Mutating an antibody Fv against a fish death domain protein

The target was a death domain-containing protein from Percomorphaceae, or possibly one domain of it: MSTDVPAVPPRPNGDDCRLPDSVLQNVPSDRELSRLASRLGAEWEMVLLDLGVSAEALYRCRSDHSLNTQAAALASLVLWRRSEGRKATLGRLLRSLEAAGVHPSVLEDAVMC

The starting binder was an antibody Fv, with VH and VL each numbered sequentially: VH: EVKLLESGPGLVQPSQTLSLTCTVSGFSLTSRKVSWVRQPPGKGLEWIAAIYRYGRTYYNSALKSRLSINRDTSKSQVFLKMNSLQTEDTAIYFCTRISYNGALEYWGPGTMVTVSS VL: DIQMTQSPPSLSASLGDKVTITCQASQDIFNDLAWYQQKPGKAPRQLIRYASELELGTPSRFSGSGSGRDFSFSISNVASEDIASYYCLQYLIDPTFGAGTKLEIK

In silico complex, binder last:
């Protein structure tokens, strides 16, 4: 099984944007999580559960933001990042997004490539 | 050289469907994102829709139920449709290219659409 | 949706004045804010990106500042060619314009 991902990200002006392994090892910024939360629909709870956020913690985030699914998703993503520290990588996030059927371009666009 | 050029019907009647075309040059639709912005006469700018590099579409939430954005990448064209037109949809419609940071960096000259009986 | 509150809606200035326009975001948008100039009958032109960075070709008498939710745009030494409407745009996600400010020279 090949993991032959380029070390340098694709150029912004002409190529499909795919996140290189060096970027996937980064922890997402507040800006990137905010963009991602804006793009997650009904999938957001399944993504966060796959990332290991407890159902109780998700319930609290939903309760704290009951009229704003985007804010609940963002709060849950920030909680995940805080609890996982340096292990809360874009690569880990990408795997859970893909498992929930979210197209990879959603995360790629949030990273601004 | 990056250029965007809008074309449309000019005058349409209420309840009809608006069809607009943006023809782009100097970049590929498979590498850059395009959006539509409108401006009613004497009023401000309103972002309405975007189509991203892989064909994903995003819409202004207030207009989403009436909007459809598509493209033909081989012809370098982006299309906007808006159903159930009303007089308040009268506006200049601009096609724009979205920069890598998300801002609207290149603009077409716009095309006037008048919705009137 | 992120709302942008821009003020004032209009300004009247004399040549050489300094004018200031403000925008406030309904949530933290970091520095993902641009300022646009639109002259009558023309498409908007981006003057400033990232709240404070002048685009190439933007005269140095234009400036922007702010981060988070509160942003300002200023023109020092206003000139006759500055007659236009000015708009802020947040572009964190799904862009939102402020309502605009019309600048007139008296």
């Amino acid at each position: 099984m090949s993991t032959d991902v380029p070390a340098v990200p694709p150029r912004p002006n002409g190529d499909d944007c795919r996140l290189p392994d060096s970027v996937l090892q980064n922890v997402p910024s507040d800006r990137e999580l905010s963009r991602l939360a804006s793009r997650l629909g009904a999938e957001w709870e399944m993504v966060l559960l796959d990332l290991g956020v407890s159902a109780e913690a998700l319930y609290r985030c939903r309760s704290d933001h009951s009229l704003n699914t985007q804010a609940a998703a963002l709060a849950s993503l920030v909680l995940w990042r805080r609890s996982e520290g340096r292990k809360a990588t874009l690569g880990r996030l990408l795997r859970s997004l893909e498992a929930a059927g979210v197209h990879p371009s959603v995360l790629e666009d949030a990273v601004m490539c | 050289e990056v250029k965007l050029l809008e074309s449309g019907p000019g005058l349409v009647q209420p309840s009809q469907t608006l069809s607009l075309t943006c023809t782009v040059s100097g970049f590929s639709l498979t590498s850059r994102k395009v959006s539509w912005v409108r401006q009613p006469p004497g009023k401000g700018l309103e972002w309405i829709a975007a189509i991203y590099r892989y064909g994903r579409t995003y819409y202004n939430s207030a207009l989403k139920s009436r909007l459809s954005i598509n493209r033909d990448t081989s012809k370098s064209q982006v299309f906007l449709k808006m159903n159930s037109l009303q007089t308040e949809d009268t506006a200049i419609y601009f096609c724009t290219r979205i920069s890598y940071n998300g801002a609207l960096e290149y603009w077409g000259p716009g095309t006037m659409v008048t919705v009137s009986s | 949706d992120i709302q942008m509150t821009q003020s004032p809606p209009s300004l009247s200035a004399s040549l050489g004045d300094k004018v200031t326009i403000t925008c406030q975001a309904s949530q933290d948008i970091f520095n993902d804010l641009a300022w646009y100039q639109q002259k009558p009958g023309k498409a908007p032109r981006q003057l400033i990106r990232y709240a404070s960075e002048l685009e190439l070709g933007t005269p140095s008498r234009f400036s922007g500042s702010g981060s988070g939710r509160d942003f300002s745009f200023s023109i020092s030494n206003v000139a006759s060619e500055d007659i236009a409407s000015y708009y802020c745009l947040q572009y964190l996600i799904d862009p939102t314009f402020g309502a605009g400010t019309k600048l007139e020279i008296k």

The starting site had a basic side and a more mixed one. VL lay against a helical stretch of the target that included Arg31, Arg35 and Arg39, meeting these arginines with its Asp32 and Asp94. CDR-H2 of VH also reached target Arg39 and covered His103, Ser105, Val106 and Asp109.

All structures and all gains, losses and ties described here were computed, not measured. Each trial was built on and compared with the best design so far, called the reference.

Trial 1 introduced VH Y58E, which was predicted to be highly detrimental to binding. Tyr58, in CDR-H2, had packed against target Arg39. Glutamate might seem a natural partner for arginine, but the variant had no reliable pose. The flat ring probably offered a surface that a charge could not replace.

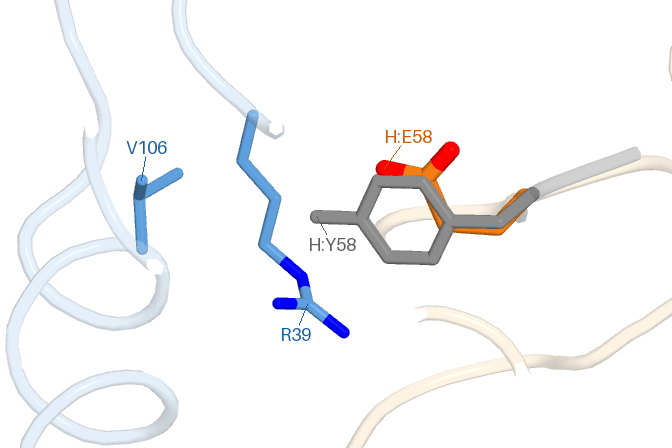
VH Y58E is shown near target Arg39 and Val106, with the old side chain in gray, the new one in orange and target residues in blue. Only one of the repeated predictions is pictured each time, with dashes for its possible hydrogen bonds; the description keeps to bonds found in a majority of the models.

In trial 2, with VH Y58L included, the binder was expected to fall far short of the reference. Again, no placement could be trusted. Leucine is hydrophobic but cannot stack like a ring or form side-chain hydrogen bonds, so the two substitutions together suggested that Arg39 favored an aromatic neighbor.

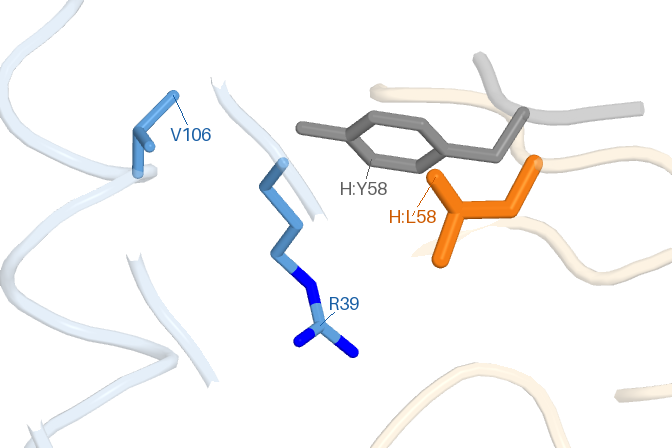
VH Y58L is shown near target Arg39 and Val106.

In trial 3, modelled binding after VL D32Q moved sharply downward. Asp32, in CDR-L1, had formed salt bridges with target Arg31 and Arg35. Glutamine is longer and uncharged, and the variant's pose was too uncertain to interpret. The missing negative charge between these arginines was the likely cause.

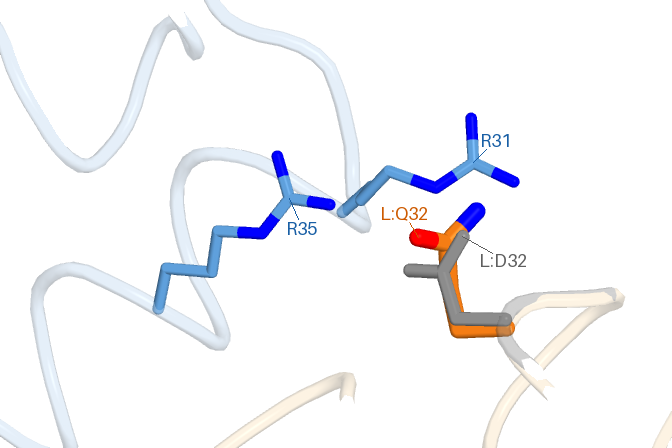
VL D32Q is shown by target Arg31 and Arg35, with the variant laid onto the earlier design's pose.

Benchmarked against the reference in trial 4, the VH R32H variant ranked higher for predicted binding. Neither side chain at this CDR-H1 position touched the target steadily, but the pose shifted. VH Lys33 gained a salt bridge with target Asp109, while VH Arg56 gained one with Glu43 and a hydrogen bond to the Arg39 backbone. In exchange, VL Leu92 stopped packing on Arg35, and VL Ile93 and Asp94 let go of Arg39. The benefit appeared to be indirect, and R32H was carried forward.

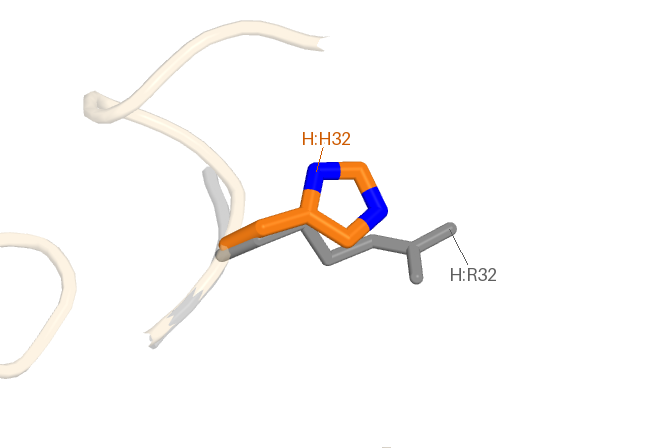
VH R32H is shown with the old binder laid onto the new pose and no target residue close enough to draw.

Trial 5 made VL I93T, which was computed to be beneficial for binding. This CDR-L3 residue packed on target Ser38 before and after. The pose shifted again: VL Leu92 returned to Arg35 and made a backbone hydrogen bond to Arg39, and VH Tyr100 packed on Arg11. The smaller, more polar threonine may have let the loop settle against this hydrophilic surface. I93T joined the reference.

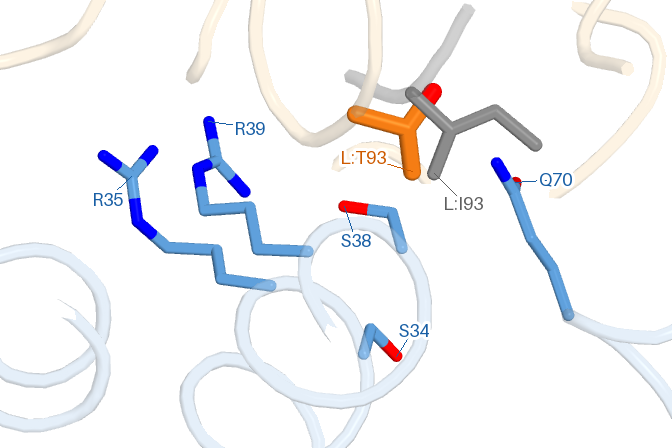
VL I93T is shown with target Ser34, Arg35, Ser38, Arg39 and Gln70.

Carrying VL D94Y in trial 6, the binder was predicted to underperform the reference. By then Asp94 only grazed target Ser38 and Gln70. Tyrosine packed on Ser38 and hydrogen bonded to its backbone, so the contacts did not explain the decline. Added contact alone was no guarantee of a better design.

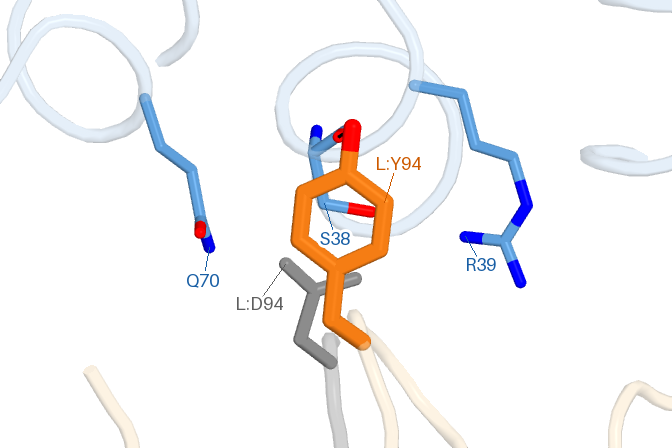
VL D94Y is shown with target Ser38, Arg39 and Gln70.

In trial 7, VL F30L sent modelled binding steeply downward. Phe30, in CDR-L1, had packed on target Asp30 and Arg31, and leucine did the same. However, VL Leu92 traded its contacts with Arg35 and Arg39 for packing on Arg31, and VH Lys33 lost its salt bridge to Asp109. The broad ring may have helped seat the whole Fv.

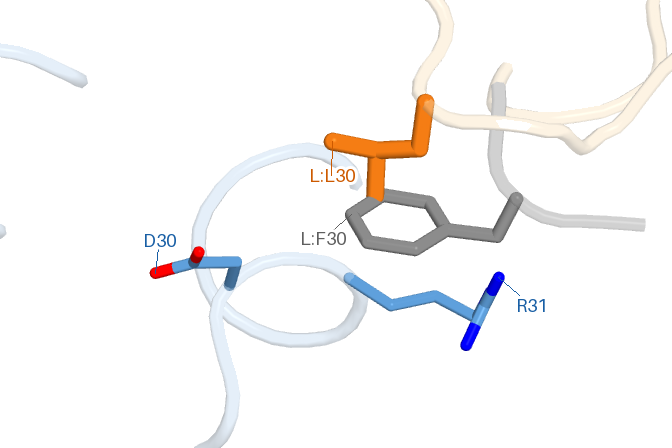
VL F30L is shown with target Asp30 and Arg31.

Set against the reference in trial 8, the VH K33Q variant ranked lower for predicted binding. Lys33, in CDR-H1, had paired with target Asp109, whereas neutral glutamine found no steady partner. VH Tyr100 also left Arg11, and a new hydrogen bond from VL Asp94 to Gln70 evidently did not compensate. A positive charge seemed useful here.

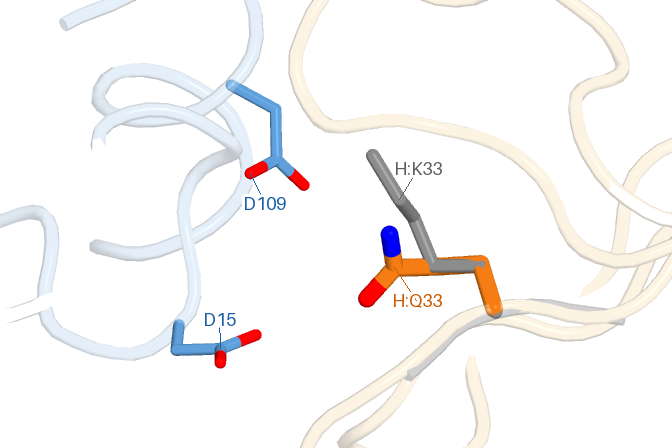
VH K33Q is shown with target Asp15 and Asp109.

Trial 9 combined VH Y100R with VL N31K, and the pair was predicted to benefit binding. In CDR-H3, Tyr100 had packed on target Arg11. Arginine instead hydrogen bonded to the backbone of Asp15, Glu108 and Val111 and packed on Asp15 and Cys113. Its long reach and multiple donors suit backbone carbonyls, which may have offset the like charge of nearby Arg11.

In CDR-L1, Lys31 lost the hydrogen bond that Asn31 had made to target Arg31 and gained no steady contact. Elsewhere, VH His32 packed on Asp15, VH Lys33 exchanged Asp109 for Asp15, and VL Tyr91 lost a backbone hydrogen bond to Arg35. Neither mutation was tested alone, so the credit could not be divided. Both were carried forward.

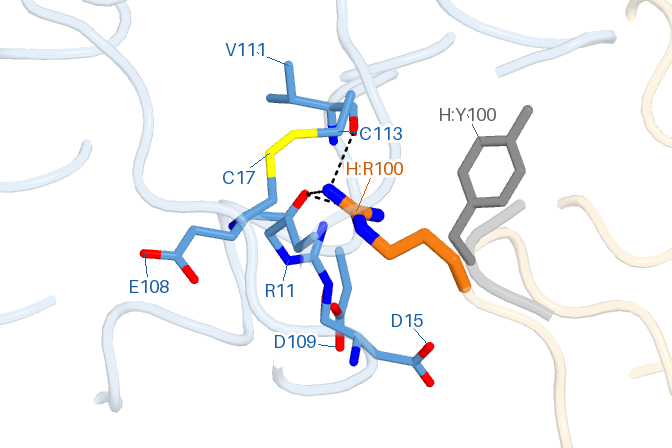
VH Y100R is shown with target residues including Arg11, Asp15, Glu108, Val111 and Cys113.

With VL F30I in place in trial 10, the binder was expected to trail the reference by a wide margin. Isoleucine kept the packing on target Arg31 but not on Asp30. VH Arg100 also slipped off Cys113, although VH Arg53 gained packing on Asp16. As with leucine, an aliphatic group seemed a poor substitute for a ring that could lie along an arginine.

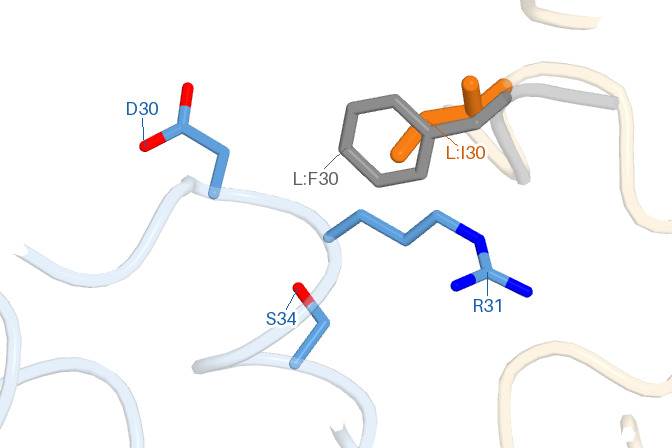
VL F30I is shown with target Asp30, Arg31 and Ser34.

In trial 11, after VH R53S and R56K together, computed binding dropped a long way. In CDR-H2, Arg53 had packed on target Asp15 and formed salt bridges with Asp16 and Asp109, while the short serine held none of them. Lys56 preserved the salt bridge to Glu43 but lost the Arg39 backbone and Val106. VH Ser31, His32 and Lys33 also released Asp15. The hold on this acidic patch appeared to unravel, though neither mutation could be singled out.

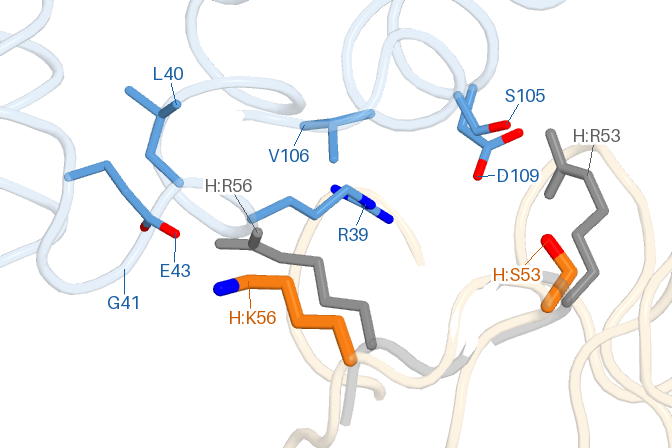
VH R53S and R56K are shown with target residues including Arg39, Glu43, Val106 and Asp109.

In trial 12, the variant with VH R56K and Y58E ranked far below the reference for predicted binding. This time Lys56 kept the hydrogen bond to the target Arg39 backbone but lost Glu43 and Val106. Glu58 made no steady contact, where tyrosine had packed on Arg39 and bonded to its backbone. The pose shifted, adding contacts with Val106, Cys17 and Ser38 but pulling VH Ser31, Lys33 and Arg53 off Asp15. Y58E had already fared badly alone, so the cost of R56K remained unclear.

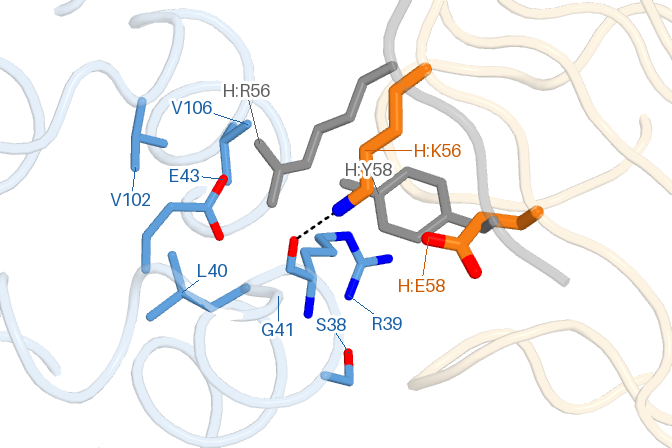
VH R56K and Y58E are shown with target residues including Arg39, Glu43 and Val106.

Trial 13 tested VL D94S, which was predicted to be about neutral for binding. Aspartate had only brushed target Ser38 and Gln70, and serine just brushed Gln70. VH Arg100 lost its hydrogen bond to the Val111 backbone without evident cost. Position 94 apparently no longer needed a charge, and it accepted a small side chain more readily than tyrosine. The reference kept Asp94.

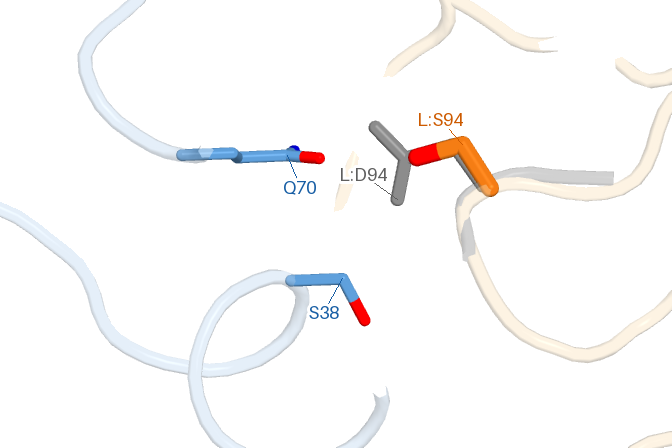
VL D94S is shown with target Ser38 and Gln70.

When trial 14 included VH R53L and R56L, the binder was expected to do much worse than the reference. No dependable pose emerged. Leucines could not reproduce the arginines' salt bridges with target Asp16, Asp109 and Glu43, a plausible reason for the decline, although the separate effects were unresolved.

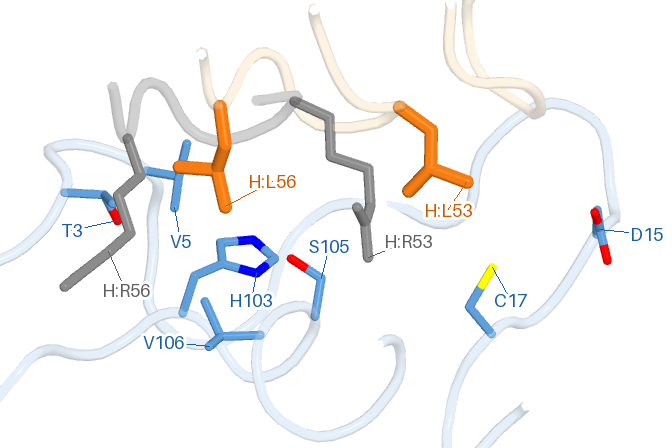
VH R53L and R56L are shown with target residues including Asp15, His103, Ser105 and Val106.

In trial 15, modelled binding after VH R100H moved downward. The shorter histidine lost arginine's backbone hydrogen bonds and only skimmed target Arg35, Asp109, Met112 and Cys113. As the pose shifted, VH Ser31, His32 and Lys33 left Asp15, and Lys33 returned to Asp109. This suggested that Arg100 helped keep the target's Asp15 loop against CDR-H1.

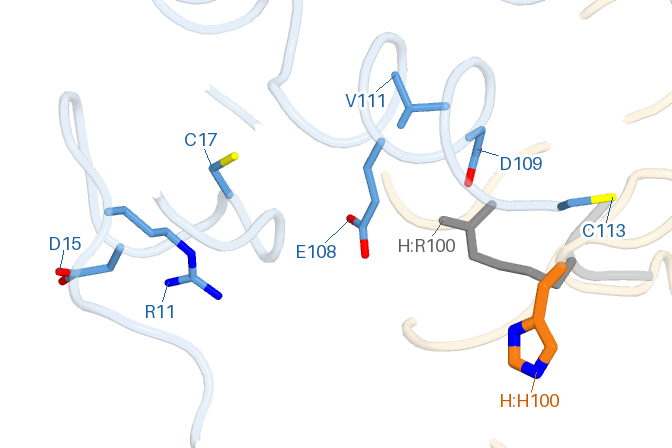
VH R100H is shown with target residues including Arg11, Asp15, Glu108, Val111 and Cys113.

The best design overall came from trial 9 and carried VH R32H and Y100R with VL N31K and I93T. It ranked far above the start for predicted binding, with a confidently modelled interface: VH: EVKLLESGPGLVQPSQTLSLTCTVSGFSLTSHKVSWVRQPPGKGLEWIAAIYRYGRTYYNSALKSRLSINRDTSKSQVFLKMNSLQTEDTAIYFCTRISRNGALEYWGPGTMVTVSS VL: DIQMTQSPPSLSASLGDKVTITCQASQDIFKDLAWYQQKPGKAPRQLIRYASELELGTPSRFSGSGSGRDFSFSISNVASEDIASYYCLQYLTDPTFGAGTKLEIK

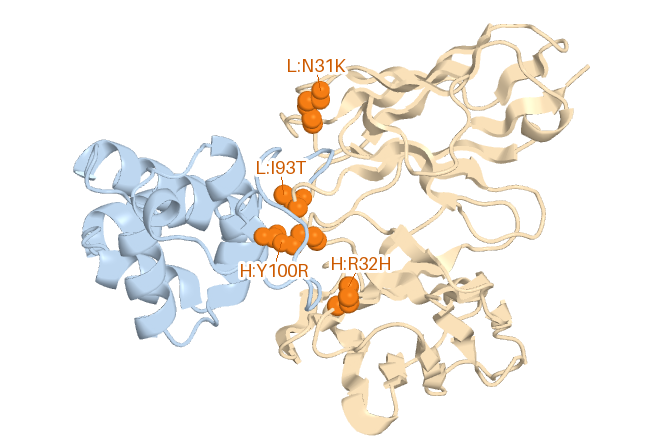
The whole final complex is shown with the target in pale blue, the binder in pale orange and side chains that differ from the start as orange spheres.

For this target, the predictions favor a binder that matches the charge on each side of the site. On the basic side, they favor an acid at VL 32 for target Arg31 and Arg35, and aromatic rings at VL 30 and VH 58 against Arg31 and Arg39. On the acidic side, they favor lysine at VH 33 for Asp15 and arginine at VH 100 to reach the backbone of Asp15, Glu108 and Val111. Arginines at VH 53 and 56, serving Asp16, Asp109 and Glu43, also appear worth keeping, though they were changed only alongside other mutations.

Around this core, the predictions prefer histidine to arginine at VH 32, threonine to isoleucine at VL 93, and a small residue at VL 94. They argue against replacing the rings with aliphatic side chains, putting glutamate at VH 58, neutralizing the charges that form the final salt bridges, or adding bulk at VL 94.